Client: The most distinctive residue at this site is a cysteine, set on a helix of a bacterial CesT family type III secretion chaperone. That chaperone is my target, and I have a 67-residue minibinder against it.

Target sequence: MSEPFAALIAEMARFVGLEPAVSLGSPVEFKVDGVALTLAYDDRSTGDDLLIHASLGTVPEAKEVEVYRVLLEANLFWSATADATIGVNSDTREAILAYRLPLAGMDGEMLAKICAHFLEVAGGWREFLTKVAETGDEPVTPPQFDAGMIRA

Starting binder: MKRFSFQEEAESFGDSVAALVLFILRVAKDNGSEKAKEKAREIAEEFSKSSDEYYKKLFKSLFEKYQ

The predicted pose of the binder on its target:
Amino acid sequence: MSEPFAALIAEMARFVGLEPAVSLGSPVEFKVDGVALTLAYDDRSTGDDLLIHASLGTVPEAKEVEVYRVLLEANLFWSATADATIGVNSDTREAILAYRLPLAGMDGEMLAKICAHFLEVAGGWREFLTKVAETGDEPVTPPQFDAGMIRA
Amino acid sequence: MKRFSFQEEAESFGDSVAALVLFILRVAKDNGSEKAKEKAREIAEEFSKSSDEYYKKLFKSLFEKYQ
């Protein structure tokens, strides 16, 4: 367990009004309105990093190619992922939004702001995948975020 | 070069505050934490001193939903 990681998680918990985490290690999961937000220590890079991720749901098999095109476009220059990335597990078709950032210089308030924004982006993509699954034979259309322009 | 639209930057900041308030309210609900709910209220009230009617209405709606 990384002491800086544990201290950061405790700082964020205190900032939002929770008791410090009782978990002794990475990863840490917050359930937020039915979504599992995972924060993990990532030592696979050249520095100590924080990895934030959440499942977006499953890509429907029948519309796989159309959905992958939308997801790839969203990743292009992070145009619809707000600095995160969307990956897909090819065995399960689970789509995952993931964001990696350095631990250095991070504090609990900033992390809470990042998690909040991350979950808004994840929510939009979860809704997209749900709608694709529900709309049968209709063409796949990208989600309408409008987030950078007008609405929260 | 910086963004041309100053209104978009101001609204982006308000959206960030709204996302934070919503996140904390969801966390408060999932943990049964009145302390977290009060923190969300504190943040929303501080921002509302200088925010437009859109965000004031948004916060009112959020706090009604997460009572």
């Amino acid at each position: 367990m990384s002491e800086p990681f544990a201290a950061l998680i405790a700082e964020m918990a205190r900032f939002v009004g929770l008791e410090p985490a009782v978990s002794l290690g990475s990863p840490v999961e917050f359930k937020v309105d039915g979504v599992a937000l995972t924060l993990a220590y990532d030592d696979r890079s050249t520095g100590d990093d924080l990895l934030i991720h959440a499942s977006l749901g499953t890509v429907p098999e029948a519309k796989e190619v159309e959905v992958y095109r939308v997801l790839l476009e969203a990743n292009l220059f992070w145009s619809a992922t707000a600095d995160a990335t969307i990956g897909v597990n090819s065995d399960t078709r689970e789509a995952i939004l993931a964001y990696r950032l350095p631990l250095a210089g991070m504090d609990g308030e900033m992390l809470a702001k990042i998690c909040a924004h991350f979950l808004e982006v994840a929510g939009g993509w979860r809704e997209f995948l749900t709608k694709v699954a529900e709309t049968g034979d209709e063409p796949v259309t990208p989600p309408q975020f409008d987030a950078g322009m007008i609405r929260a | 070069m910086k963004r041309f639209s100053f209104q978009e930057e101001a609204e982006s900041f308000g959206d960030s505050v709204a996302a934070l308030v919503l996140f904390i309210l969801r966390v408060a609900k999932d943990n049964g934490s009145e302390k977290a709910k009060e923190k969300a209220r504190e943040i929303a009230e501080e921002f509302s001193k200088s925010s437009d009617e859109y965000y004031k209405k948004l916060f009112k709606s959020l706090f009604e939903k997460y009572q």

Consultant: All the structures and binding changes I describe are computed, not measured. Mutations are always in the binder.

Client: Take E8Q, N31T and S33K. Glu8 has no steady contact, Asn31 rests on target Leu18, and Ser33 hydrogen-bonds to the target's Gly17 backbone. Does this variant retain less affinity than the start?

Consultant: Yes, far less is predicted. No reliable binding arrangement emerges. Losing serine's hydrogen bond may contribute, but the mutations can't be separated.

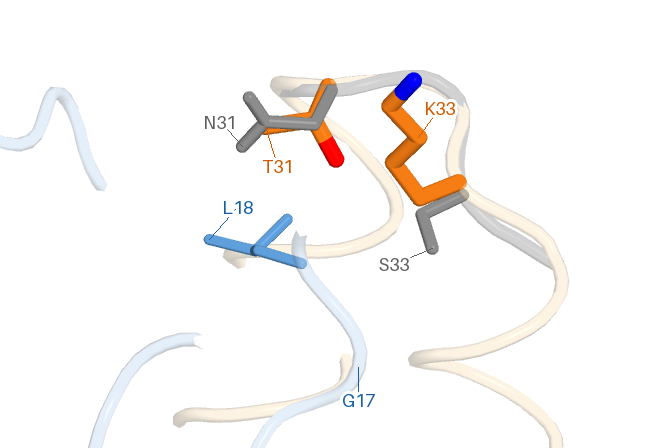
S33K and N31T near target Gly17 and Leu18, with old side chains gray, new ones orange and target residues blue. In every panel, a dashed line is a polar contact in that particular model; the text follows the consensus of the predictions, so the two can differ.

Client: In the first helix, Glu11 has no steady partner and Ile24 meets target Val16; in the third, Tyr66 grazes target Asp33. What would you anticipate from E11W, I24Y and Y66N?

Consultant: A large predicted decline. Trp11 reaches target Glu120, Tyr24 adds target Phe15, and Asn66 loses contact. The binder shifts, pulling its Leu20 off target Phe15 and Ala112, perhaps to accommodate the bulky rings.

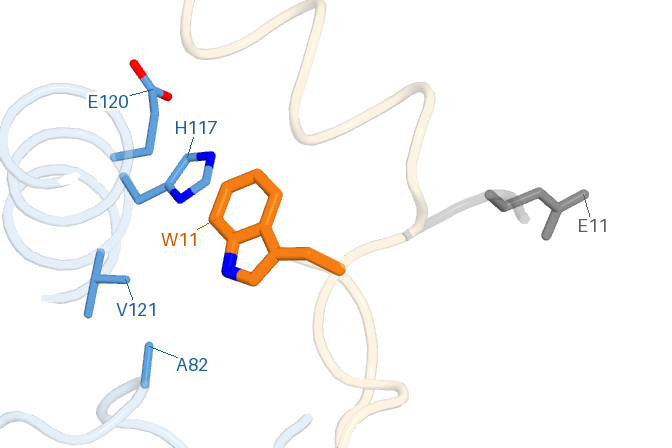
E11W near target His117 and Glu120, with the old binder overlaid on the new pose.

Client: How does binding shift with F6P, L22K and K39R? Phe6 lacks a steady contact, Leu22 brushes target Glu120, and Lys39, in the second helix, lies against target Phe15 and Val16.

Consultant: Upward in the prediction, making this the running best. Lys22 forms a salt bridge with target Glu120, while Arg39 keeps lysine's contacts and hydrogen-bonds to the Phe15 backbone. Both plausibly help; Pro6 stays off the target.

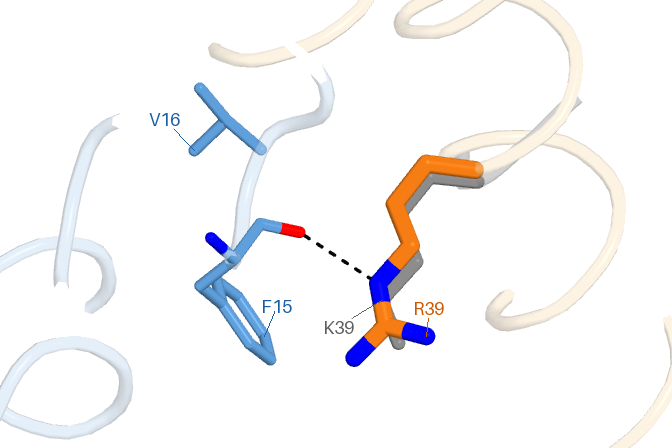
K39R beside target Phe15 and Val16.

Client: Leu20 sits against target Phe15, Ala112 and Lys113, Lys35 against target Gly17, and Leu58 just reaches target Ile150. Does the L20T, K35I and L58V variant retain less affinity than the running best?

Consultant: Yes, much less, by prediction. Ile35 still meets Gly17, but Val58 loses contact and Thr20 only skims the surface. Threonine is probably too short and polar to replace leucine there.

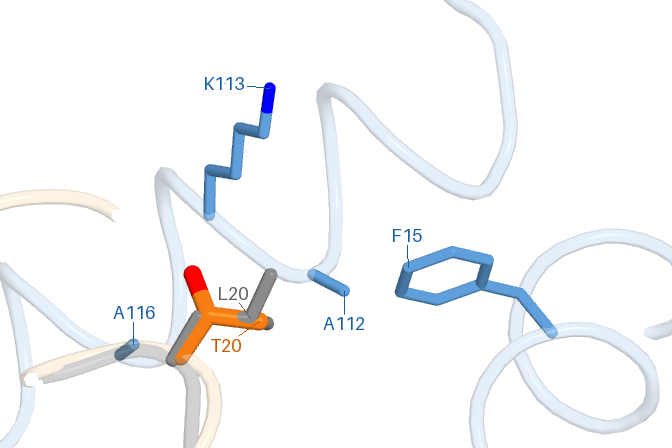
L20T among target Phe15, Ala112, Lys113 and Ala116.

Client: What would you expect from K22L, I24L and R26K? Lys22 pairs with target Glu120, Ile24 touches target Val16, and Arg26 lies on target Val32 while bridging to Asp33 and Glu120.

Consultant: A predicted decline. Leu24 keeps Val16 and Lys26 keeps Val32 and Asp33, but both salt bridges to Glu120 disappear, likely leaving that acid poorly compensated.

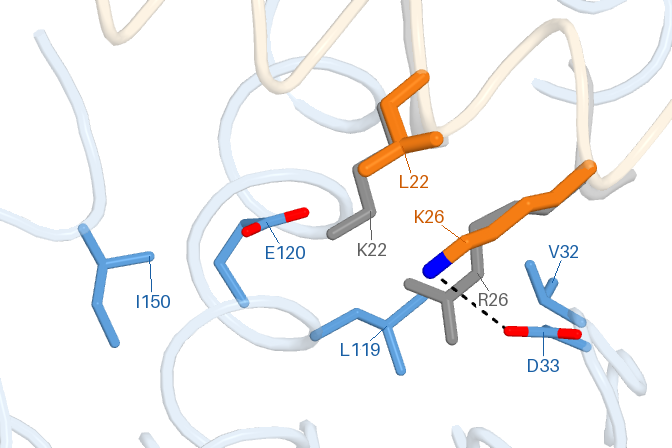
R26K and K22L near target Val32, Asp33 and Glu120.

Client: Glu11 now grazes target Arg151, Lys35 contacts target Gly17, and Tyr66 brushes target Asp33. Can you tell me how binding shifts with E11Y, K35H and Y66K?

Consultant: Sharply downward in the prediction. The binder has no dependable placement, so contacts can't identify the cause.

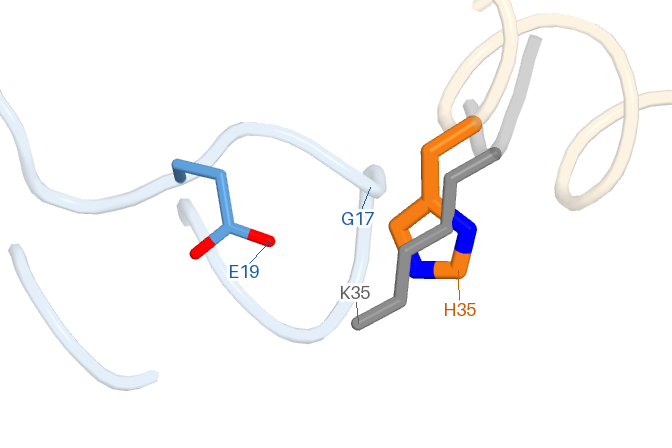
K35H near target Gly17 and Glu19.

Client: Next are E11D, I43V and Y54W. Glu11 skims target Arg151, Tyr54 leans on it, and Ile43 meets target Phe15. Does this variant retain less affinity?

Consultant: Yes, far less is expected. Asp11 still skims Arg151, but Val43 and Trp54 lose their contacts. Valine may be too short, and tryptophan the wrong shape.

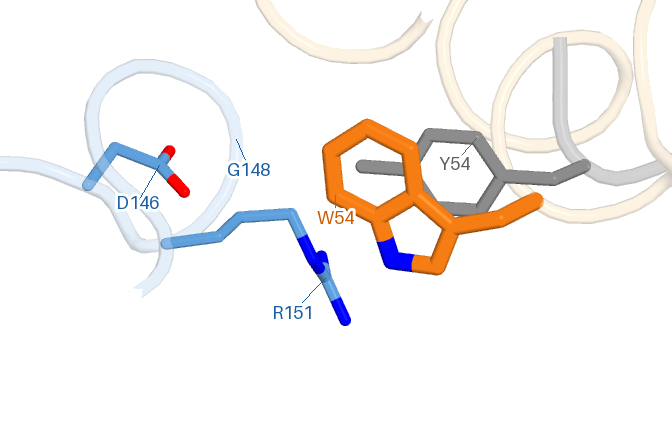
Y54W near target Asp146, Gly148 and Arg151.

Client: Asn31, at the end of the first helix, rests on target Leu18. If you tried N31F alone, what would you anticipate?

Consultant: A predicted improvement, giving a new running best. Phe31 keeps Leu18 and adds target Phe30, so the ring probably covers a hydrophobic patch that asparagine suited poorly. The binder also gains contacts with the target's tail.

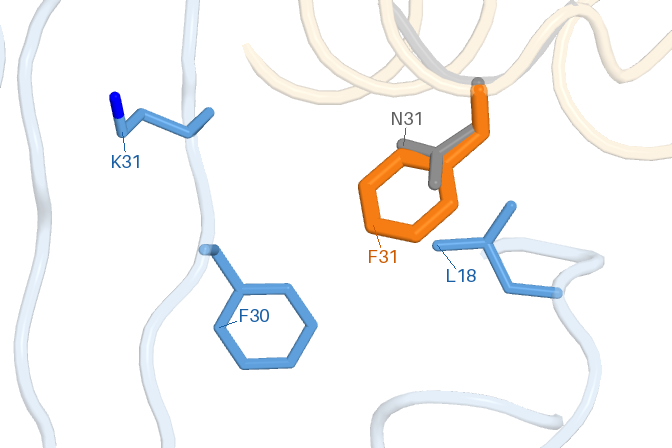
N31F beside target Leu18, Phe30 and Lys31.

Client: How does binding move, if at all, with K22A, R26K and A36G? Lys22 bonds to target Glu120 and the Arg151 backbone, Arg26 bridges to target Asp33 and Glu120, and Ala36 sits on target Gly17.

Consultant: It is predicted to move downward. Ala22 hardly reaches Glu120, Lys26 touches target Val32 and Asp33 without a salt bridge, and Gly36 nearly loses contact. Lost charge pairing is a likely cause, and glycine may also loosen the second helix.

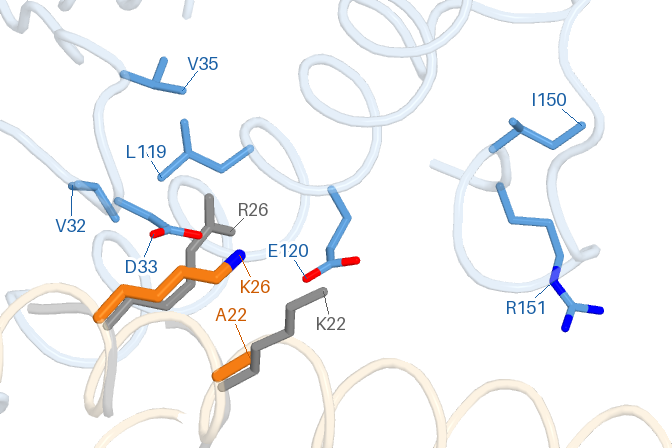
R26K and K22A near target Val32, Asp33, Glu120 and Arg151.

Client: Phe23, midway along the first helix, nestles among target Val32, Ala112, Cys115, Ala116 and Leu119. Does the F23M variant retain less affinity than the running best?

Consultant: Yes, the predicted loss is large. Met23 loses Val32 but keeps the others. A slim, flexible chain presumably fills this hydrophobic pocket less well than a rigid ring.

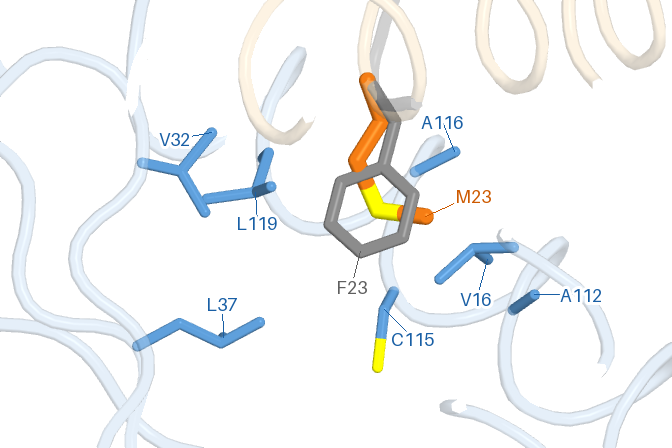
F23M among target Val32, Ala112, Cys115, Ala116 and Leu119.

Client: What outcome would you anticipate for K2R, E9S and R26N? Lys2 and Glu9 have no steady contacts; Arg26 touches target Val32 and pairs with Asp33 and Glu120.

Consultant: An improvement in the prediction, so this becomes the running best. Arg2 and Ser9 stay off the target. Asn26 keeps Val32 and hydrogen-bonds to the Asp33 backbone, while binder Lys22 now bridges to Asp33 as well as Glu120. A smaller, neutral neighbour may give that lysine room.

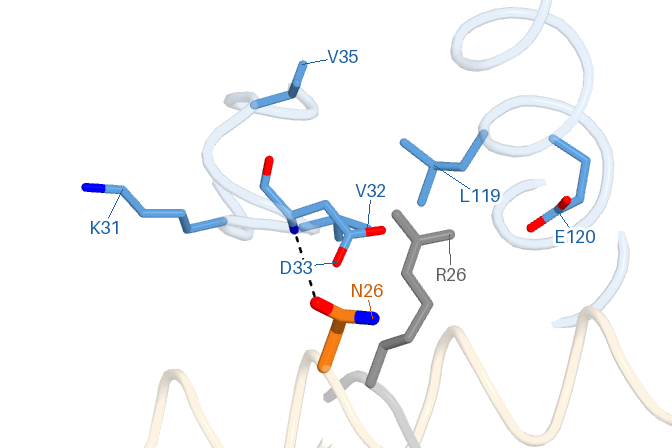
R26N near target Val32, Asp33 and Glu120.

Client: Ala19 faces target Ala116 and Glu120, Leu20 meets target Phe15, Ala112 and Lys113, and Asp30 hydrogen-bonds to the target's Lys31 backbone. How does binding shift with A19L, L20F and D30P?

Consultant: Steeply downward, by prediction, with no credible complex. Larger side chains could crowd the target's helix, and proline could distort the binder's.

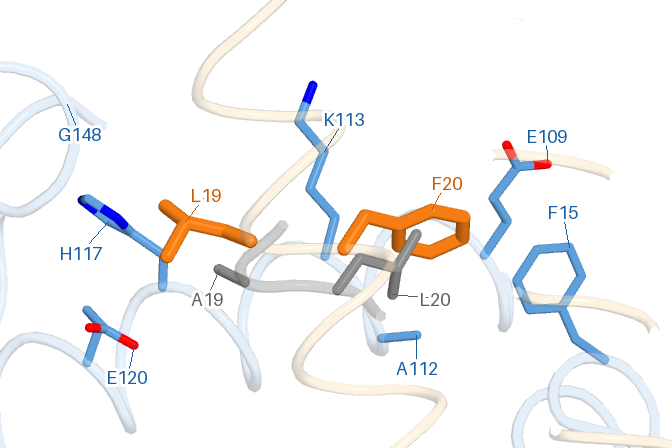
L20F and A19L near target Phe15, Ala112, Lys113 and Glu120.

Client: Asn26 touches target Val32 and bonds to the Asp33 backbone. Does the N26K variant retain less affinity?

Consultant: Yes, it is predicted to retain less. Lys26 gains a salt bridge to Asp33, but the binder shifts, its Lys22 loses that same partner, and its Asp30 loses the hydrogen bond to target Lys31. The two lysines seem to compete for one acid.

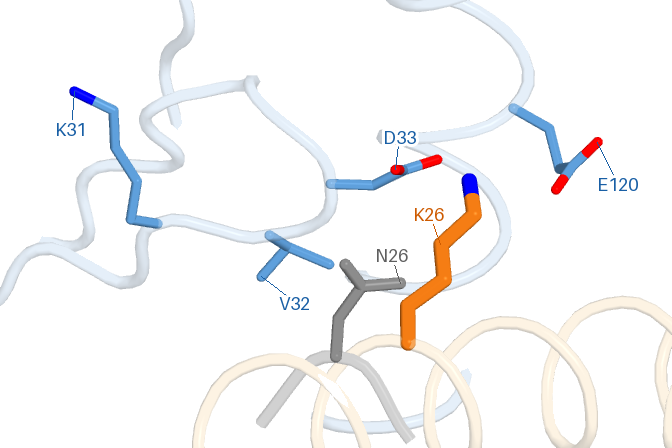
N26K near target Lys31, Val32, Asp33 and Glu120.

Client: Phe4 and Glu11 have no steady contacts here, and Asp15 grazes target Ala147 and Gly148. What would you expect from F4L, E11N and D15L?

Consultant: A large predicted decline. Leu4 and Asn11 stay clear, Leu15 settles against target Asp146, and the binder shifts. These contacts don't explain a loss that size.

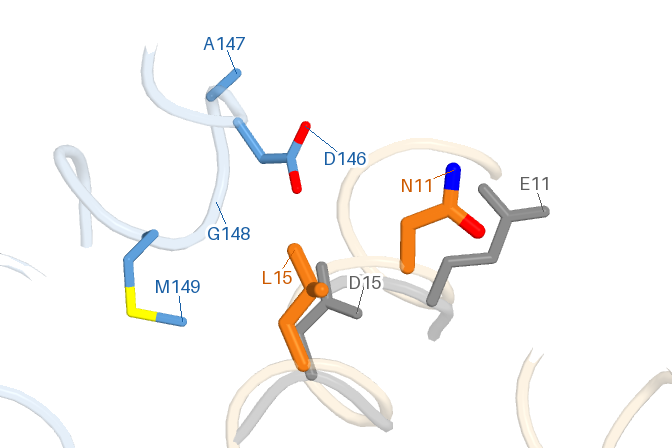
D15L and E11N near target Asp146, Ala147 and Gly148.

Client: Can you say how binding shifts with F4L, D15M and F23M? Phe4 has no steady partner, Asp15 skims the target's tail, and Phe23 occupies the pocket by target Cys115.

Consultant: Far downward in the prediction. Leu4 and Met15 only brush the tail, and binder Asp30 leaves target Lys31 as the pose moves. Met23 keeps all of phenylalanine's partners, even Val32, suggesting that how the pocket is filled matters more than which residues are touched.

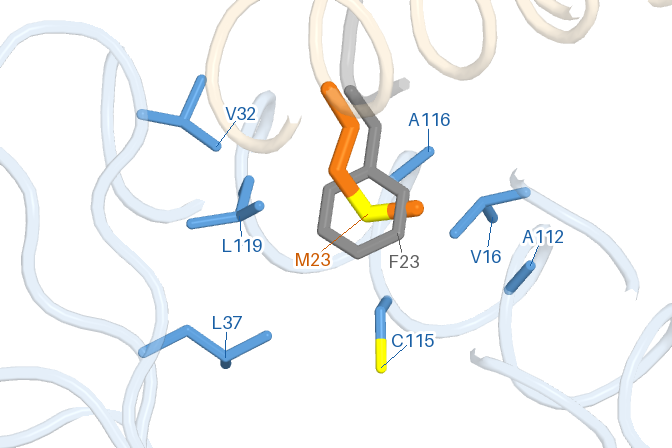
F23M in the pocket around target Val32, Cys115 and Leu119.

Client: Arg2 lacks a steady contact, Lys35 now pairs with target Glu19, and Arg39 lies on target Phe15 and Val16, bonding to the Phe15 backbone. Does the R2Y, K35R and R39L variant retain less affinity?

Consultant: Yes, far less is predicted. Tyr2 stays clear, Arg35 trades Glu19 for target Gly17, and Leu39 keeps only Val16. Leucine's side chain cannot hydrogen-bond, and losing both polar links may explain why the binder slides.

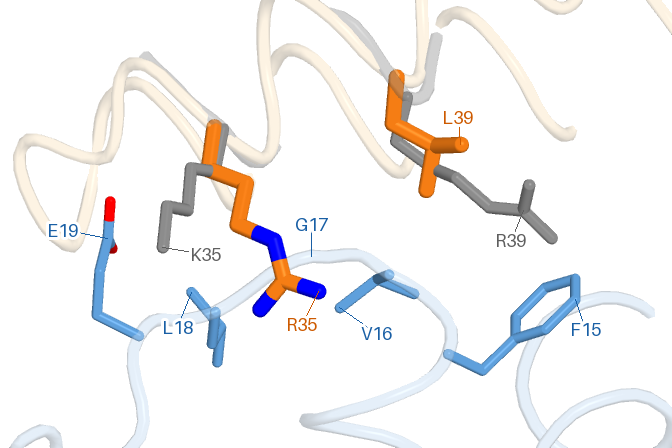
R39L and K35R near target Phe15, Val16, Gly17 and Glu19.

Client: Which design is best overall, and what does this target want?

Consultant: The one carrying K2R, F6P, E9S, L22K, R26N, N31F and K39R. It is predicted to bind far better than the start, with a confidently modelled interface.

Final binder: MRRFSPQESAESFGDSVAALVKFILNVAKDFGSEKAKERAREIAEEFSKSSDEYYKKLFKSLFEKYQ

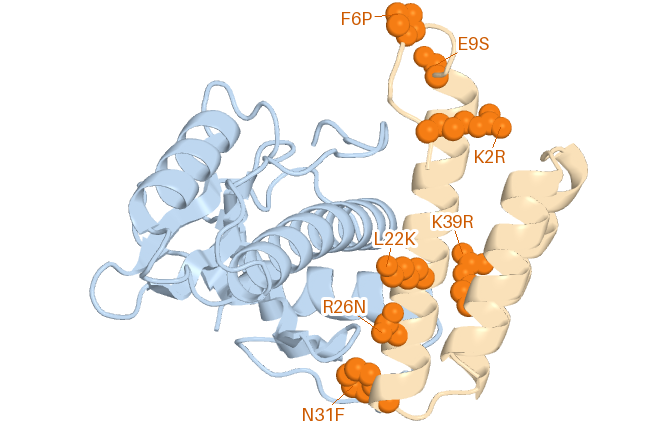
The final complex, with the target pale blue, the binder pale orange and side chains that differ from the start as orange spheres.

Consultant: The predictions favor a hydrophobic centre on the binder's first helix: Phe23 in the pocket around target Cys115, and Phe31 against target Leu18, Val22 and Phe30. Single mutations support both. Combined mutations suggest keeping Ala19 small, Leu20 as leucine and Ile24 against target Val16.

Around that centre, they favor binder Lys22 pairing with target Asp33 and Glu120, and a compact, neutral Asn26 bonding to the Asp33 backbone. On the binder's second helix, Lys35 pairs with target Glu19 and Arg39 bonds to the target's Phe15 backbone, though neither was changed alone.

They argue against methionine at binder position 23 and lysine at 26. Less certainly, avoid shrinking or enlarging Leu20, removing the charge at 22, or putting proline in the middle of the interface.